# Reading a minibinder's interface with an AsnC family protein

The target is an AsnC family protein from Macrococcus, or possibly one domain of it. Its binding site combines a C-terminal strand, the face of a neighbouring helix and nearby loops.

Target sequence: MLMEHTDLEIIRMLKQDSRLTNKEIGEKVHMSGQAVGNRINHLIERGDVSQITIKKGYEDTQYIGVFLNGSFYSQIESLVMEYDEIEEFQKVSARARYILKSHFDKDGLKEFIQLLSKYSRYTVEVVI

Starting binder, 75 residues: MVELRIVLPSPTKLTITVEYEEDGEIVTNTATFRYDEDKAEKALEYILAMLDVKLDEMADAIRRGQSLRVRFERN

Every structure and binding outcome here comes from computation, and none has been measured in the laboratory.

The binder's third strand pairs with target residues Y122 to I128, while its first helix lies against target residues K106 to Q114. Each candidate alters the best design so far and is compared with it. Substitutions are always in the binder, and are carried forward only where stated.

## The helix and strand around the target's C-terminus

Problem: Binder K42 forms salt bridges with target E59 and D60 and touches I128. Binder Y46 sits among target D60, D105, K106, L109, V126 and I128, hydrogen bonding to D60 and the F104 backbone. Does K42R+Y46K send predicted binding up, down, or leave it flat?

Solution: Far down, and the binder can no longer be placed reliably. Arginine preserves the charge at 42, so the lost aromatic ring is the likelier cause, though the pair cannot establish that.

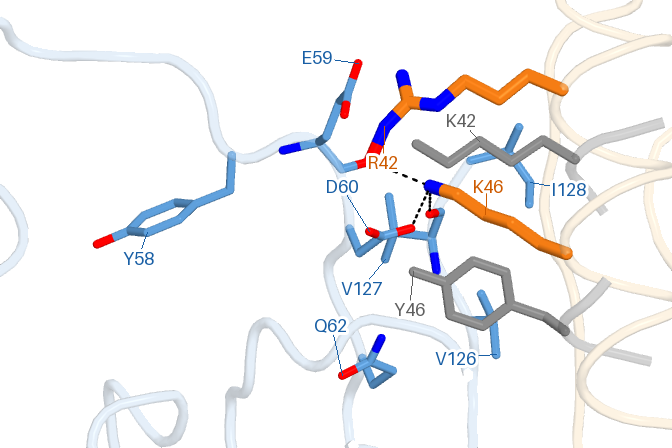
K42R+Y46K near target E59, D60, V126 and I128, with old side chains in gray, new ones in orange and target residues in blue. Each close-up shows one of several predicted models, with close polar atoms joined by dashes; the text counts only contacts that most of the models share.

Problem: Binder R34 pairs its backbone with target V126 and I128. Does the R34Y variant hold the target more tightly?

Solution: Seemingly not; its predicted grip stays similar. The tyrosine leans on target E125, while binder K39 loses touch with target I128. The backbone pairing survives, which probably explains the tolerance.

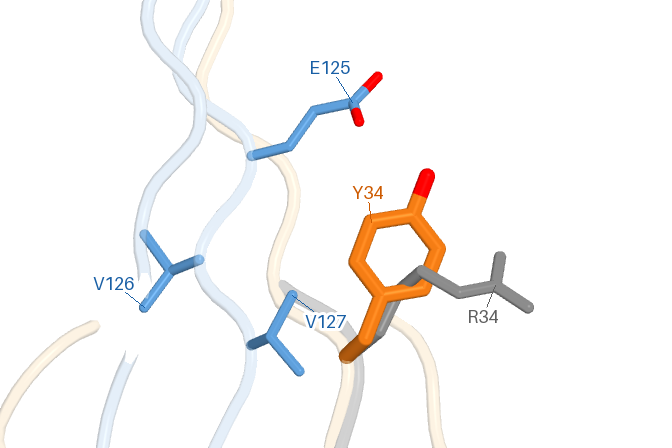
R34Y beside target E125, V126 and V127.

Problem: Binder V27 rests on target R121, and binder Y46 lies between the target's helix and C-terminus. Suppose we introduce V27N+Y46M. What happens to binding?

Solution: Predicted binding decreases. The asparagine still meets target R121. The methionine reaches target D105, K106, V126 and I128, but lacks tyrosine's hydrogen bonds and its packing against D60 and L109. Those losses may explain the drop, although V27N could contribute.

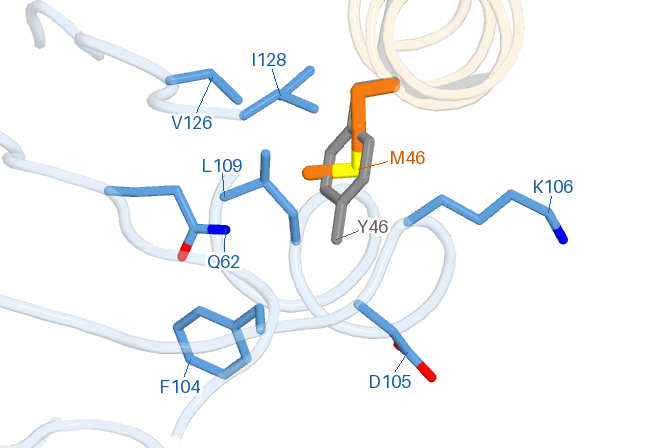
Y46M among target F104, D105, K106, L109, V126 and I128.

Problem: Binder L8, in the first strand, has no lasting contact with the target. Up, down, or flat: how does L8I affect predicted binding?

Solution: Flat. Isoleucine makes no lasting contact either, and exchanging similar hydrophobic residues outside the interface plausibly changes little.

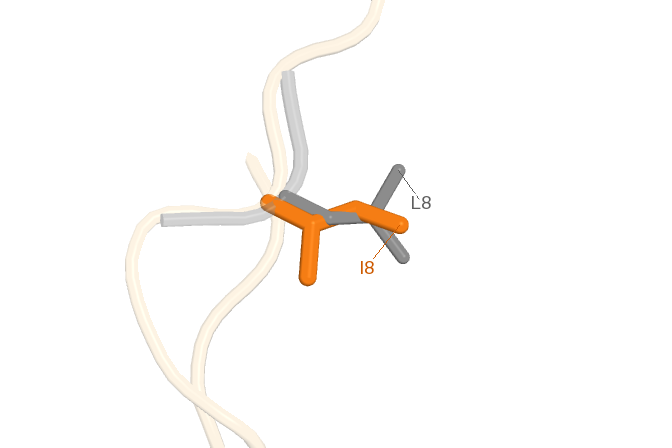
L8I, with no target residue close enough to draw.

Problem: V27L+Y46D changes the binder valine on target R121 and the binder tyrosine bonded to target D60. Does this variant hold on more tightly?

Solution: Seemingly not; its predicted grip loosens greatly, and no dependable binding arrangement emerges. Aspartate would bring a short, negative side chain near target D60 and D105 while leaving hydrophobic surface uncovered. That is a likely cause, though V27L is not tested alone.

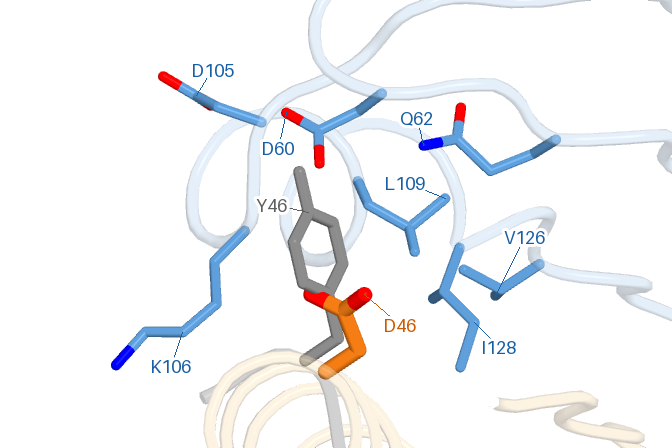
Y46D near target D60, D105, K106, L109 and V126.

Problem: Suppose K42A removes the binder lysine that pairs with target E59 and D60 and lies against I128. What happens to binding?

Solution: Predicted binding stays put. Alanine only grazes target I128, and binder K39 loses its contact there too. Salt bridges near a surface often contribute little because water competes for the charges, which may be the case here.

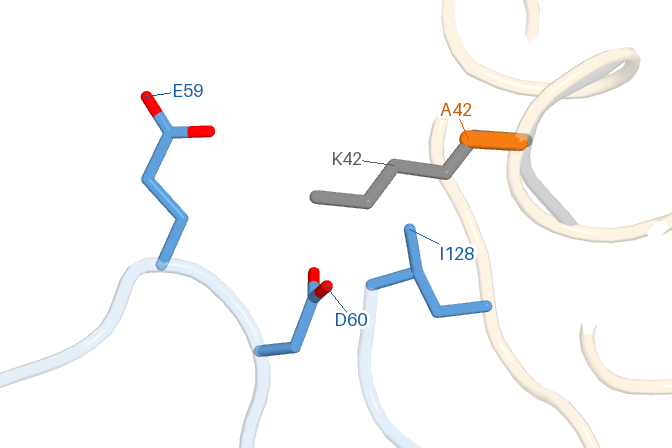
K42A near target E59, D60 and I128.

## The contact face of the binder helix

Problem: Y46L alone replaces the binder ring that touches target L109, V126 and I128 and bonds to D60 and F104. Is predicted binding up, down, or flat?

Solution: Far down, with no trustworthy placement of the binder. This single substitution shows that the tyrosine matters in its own right. Hydrophobicity seems insufficient, as leucine lacks the reach, flat shape and hydroxyl.

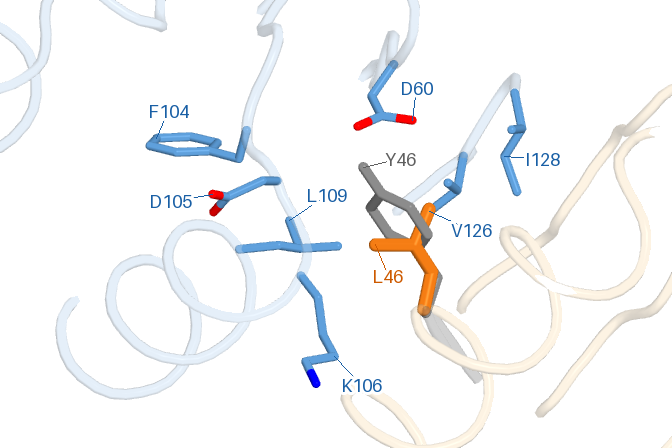
Y46L near target D60, F104, L109, V126 and I128.

Problem: Binder V53 nestles against K110, I113 and Q114 on the target helix. Does V53Y give a tighter hold?

Solution: Seemingly not; the modelled grip loosens greatly. The tyrosine touches target I113, Q114 and Y122 and hydrogen bonds to S117, but leaves K110. Binder D56 loses its bond to target Q114, and binder E57 its packing against target Y122. The large ring probably disturbs a fit that suits compact valine.

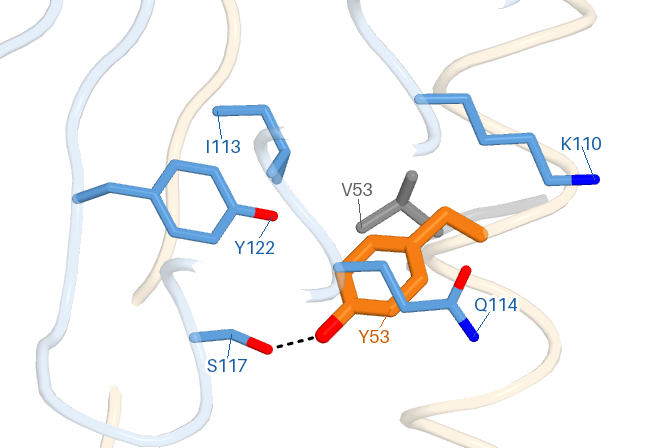
V53Y among target K110, I113, Q114, S117 and Y122.

Problem: Binder A43 just brushes target I128. If we introduce A43V, what happens to binding?

Solution: Predicted binding decreases, even though valine now sits against target I128. The contacts do not explain this. One possibility is that a β-branched residue suits the helix less well than alanine.

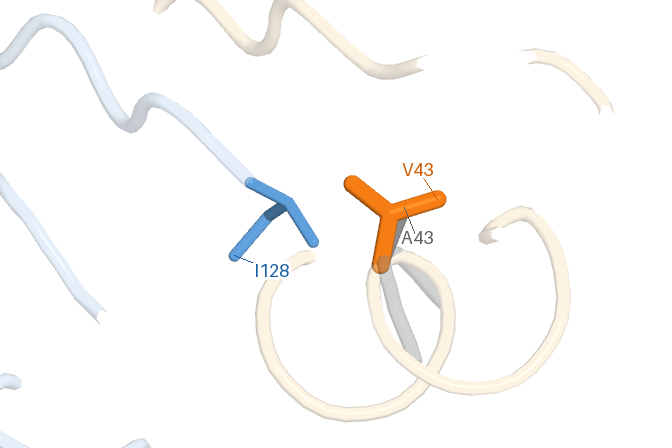
A43V beside target I128.

Problem: Binder Y46 hydrogen bonds to acidic target D60 while covering L109, V126 and I128. Up, down, or flat: what does Y46R do to predicted binding?

Solution: Far down, and the binder's position becomes uncertain. Arginine could in principle pair with target D60, but its flexible, charged side chain is probably a poor replacement for a ring among hydrophobic neighbours.

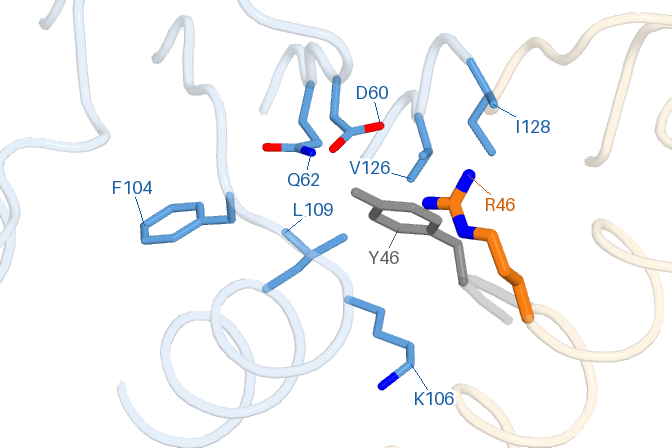
Y46R laid onto the earlier design's pose, near target D60, F104, L109, V126 and I128.

## The paired strand and its neighbours

Problem: Binder T30 makes backbone hydrogen bonds with target Y122 and V124, and binder M50 presses against target L109 and I113. Does T30L+M50G hold on more tightly?

Solution: Seemingly not; the predicted grip is far looser, with no reliable complex. Glycine removes a hydrophobic side chain and tends to destabilize helices, while leucine replaces a residue well suited to strands. Either could be responsible.

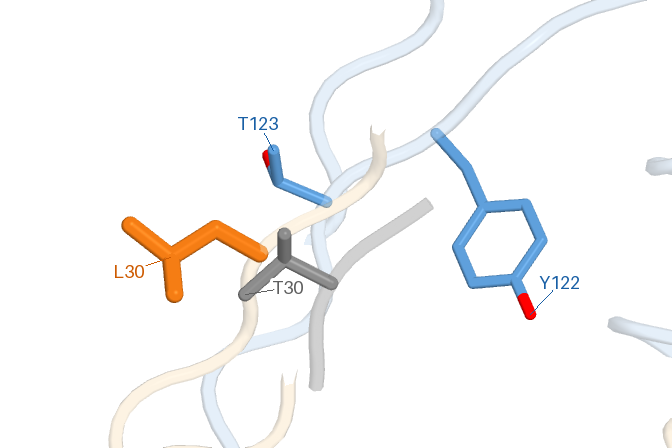
T30L laid onto the earlier design's pose, beside target Y122 and T123.

Problem: Binder V27 touches target R121, while binder N29 lies against target Y122 and bonds to its backbone. Suppose we make V27T+N29R. What happens to binding?

Solution: Predicted binding decreases sharply, and the binder finds no convincing position. Arginine may forfeit asparagine's short hydrogen bond and bring unwelcome positive charge near target R121, but its effect cannot be separated from that of V27T.

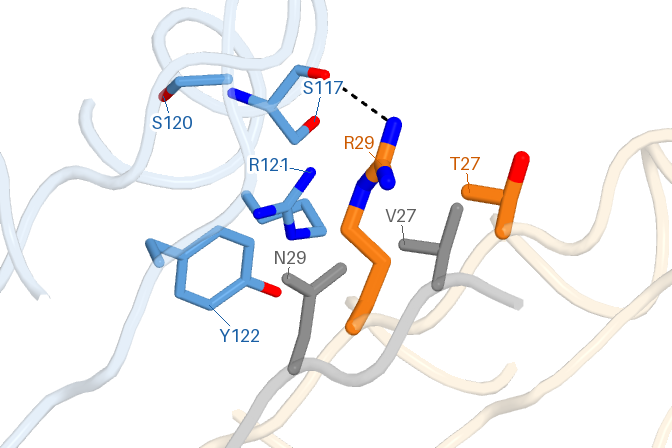
V27T+N29R near target S117, S120, R121 and Y122.

Problem: Binder F33 covers target V126, and binder Y35, in the following loop, touches target I128. Does F33L+Y35I leave predicted binding up, down, or flat?

Solution: Down. Leucine keeps the contact with target V126, but isoleucine has no steady partner. Binder K42 and Y46 gain bonds to the target backbone, yet the salt bridge to target E59 goes, as does packing of binder M50 on target I113 and binder V53 on target Q114. Replacing both rings may shift how the helix sits.

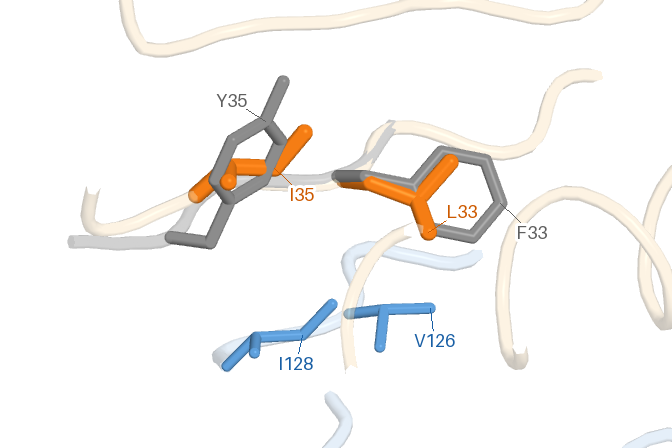
F33L+Y35I near target V126 and I128.

Problem: Binder Y35 meets target I128, and binder A49 sits against target K106. Does Y35M+A49I tighten the hold?

Solution: Seemingly not; the computed grip loosens greatly, leaving the arrangement in doubt. Isoleucine may crowd the target helix where alanine fits, although losing the loop tyrosine could also matter.

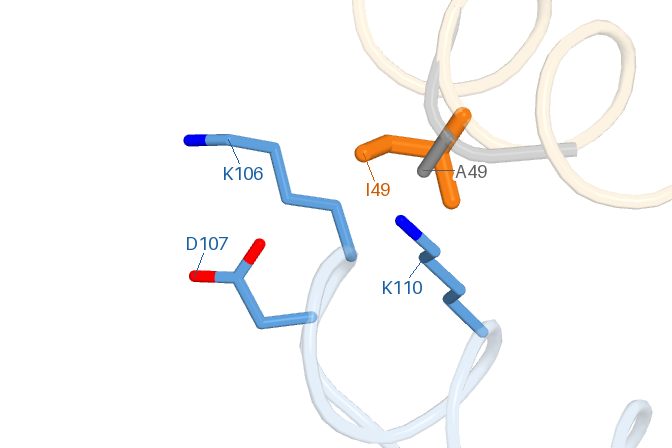
A49I facing target K106, D107 and K110.

## Side chains along the target strand

Problem: Binder K54, in the first helix, hydrogen bonds to target Y122. If we introduce K54M, what happens to binding?

Solution: Predicted binding increases, and K54M is carried forward. The new methionine only skims target Y122, but binder M50 now settles against that ring. Binder K42 loses its salt bridge to target E59, and binder D56 its bond to target Q114. Removing a charge may let the hydrophobic patch close up enough to outweigh those losses.

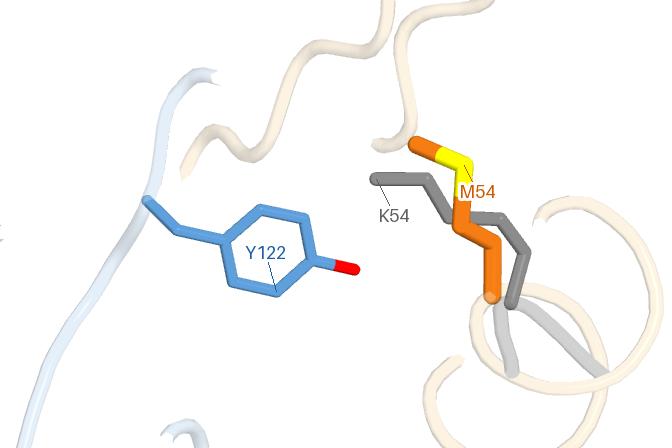
K54M beside target Y122.

Problem: In the best design so far, binder R34 lies against target E125 and forms a salt bridge with it, besides pairing with the V126 and I128 backbone. Binder P9 has no steady target contact. Up, down, or flat: how does P9E+R34Y affect predicted binding?

Solution: Up, and both substitutions join K54M. The tyrosine keeps the backbone pairing, rests on target E125 and hydrogen bonds to it, while binder E9 stays out of the interface. Binder V53 gains contact with target I113, and binder T32 and K39 lose their packing on target E125 and I128, respectively.

R34Y alone made little difference in the starting design. The gain could therefore come from relieving the first strand of a proline, from tyrosine working better alongside K54M, or from both.

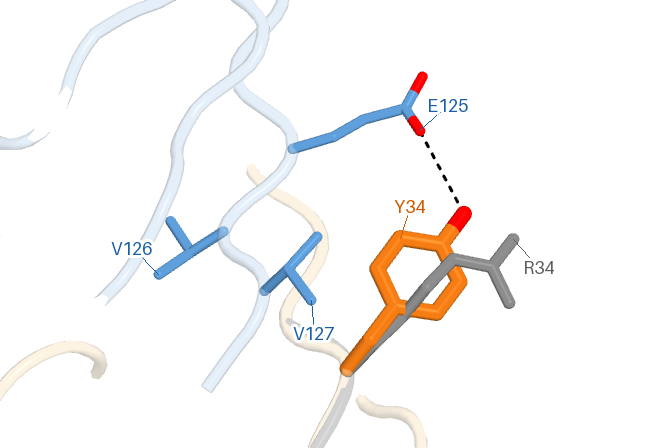
R34Y alongside target E125, V126 and V127.

## The target helix and the binder's outer positions

Problem: Binder A49 presents a methyl group to target K106. Does A49W hold the target more tightly?

Solution: Seemingly not; its predicted grip is far looser. Tryptophan spreads over target K106, D107 and K110, but binder E45 parts from target K106. Binder Y46 also trades its hydrogen bonds to target D60 and F104 for a bond to Q62. The added bulk probably unseats that tyrosine.

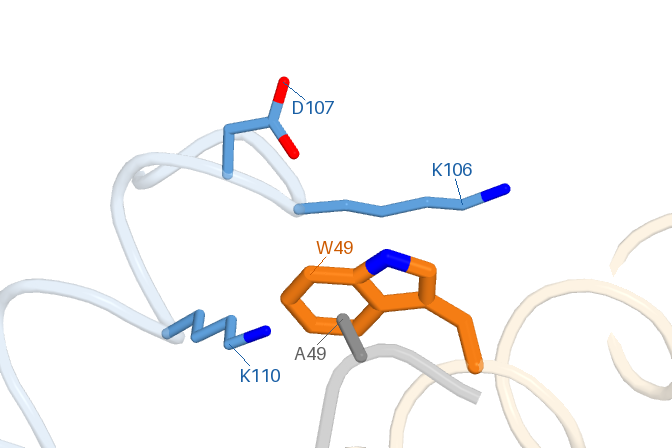
A49W against target K106, D107 and K110.

Problem: Binder Q66 lies in a loop with no lasting target contact. Suppose we introduce Q66D. What happens to binding?

Solution: Predicted binding stays put. Aspartate does not engage the target either, so its charge is presumably too remote to matter.

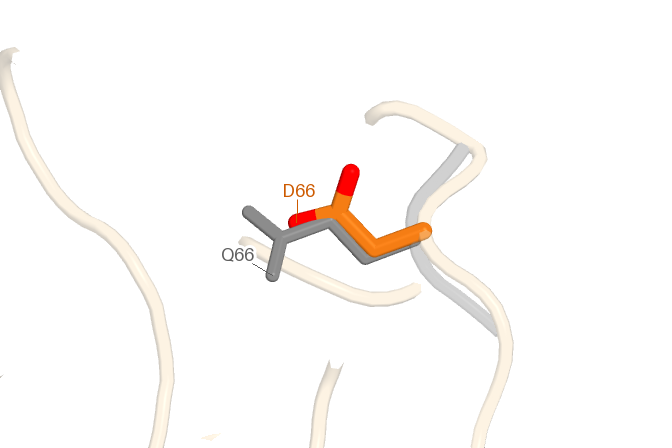
Q66D, with no target residue near enough to show.

Problem: Neither binder L8, in the first strand, nor binder I26, in the third, touches the target consistently. With L8I+I26T, is predicted binding up, down, or flat?

Solution: Flat. Neither new residue makes steady contact, although binder Y35 picks up packing against target I128. Side chains alternate sides along a strand, so binder position 26 probably points away from the surface its neighbour V27 touches.

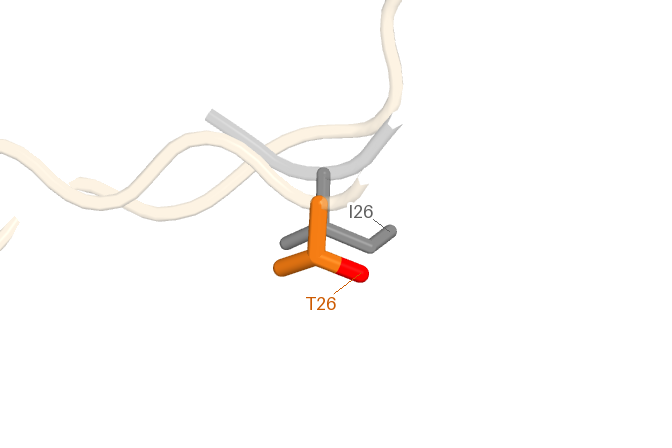
I26T, with no target residue within drawing range.

## The whole interface

The best design overall carries P9E+R34Y+K54M. It is predicted to bind far better than the starting design, and its interface is modelled with confidence.

Final sequence: MVELRIVLESPTKLTITVEYEEDGEIVTNTATFYYDEDKAEKALEYILAMLDVMLDEMADAIRRGQSLRVRFERN

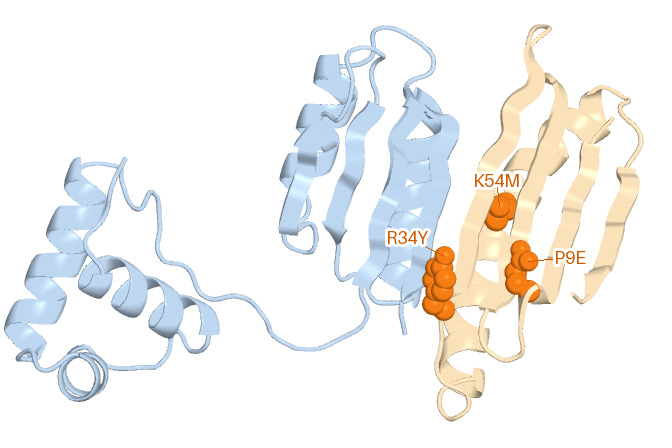
The final complex, with the target in pale blue, the binder in pale orange and the side chains changed by P9E+R34Y+K54M as orange spheres.

## What this target wants from a binder

The predictions favor a strand that pairs with the target's C-terminal strand through the backbones of binder positions 30, 32 and 34. Along it, the best design keeps V27 on target R121, N29 on target Y122 and F33 on target V126, though these binder positions are changed only in combinations. Binder position 34 accepts arginine or tyrosine.

On the binder helix, the clearest preference is tyrosine at 46, with its ring against target L109, V126 and I128 and hydrogen bonds to D60 and the F104 backbone. Every candidate replacing it fares worse. The predictions also favor small side chains where the helix approaches the target: alanine at 43 and 49, and valine at 53. Binder M50 supplies hydrophobic contact with target L109, I113 and Y122, and methionine is preferred to lysine at binder position 54.

The changes to avoid are replacing binder Y46 and adding bulk at 43, 49 or 53, where new contacts come with weaker predicted binding. The salt bridges of binder K42 appear dispensable, so the predictions put strand pairing and a close hydrophobic fit ahead of charge pairs at the rim.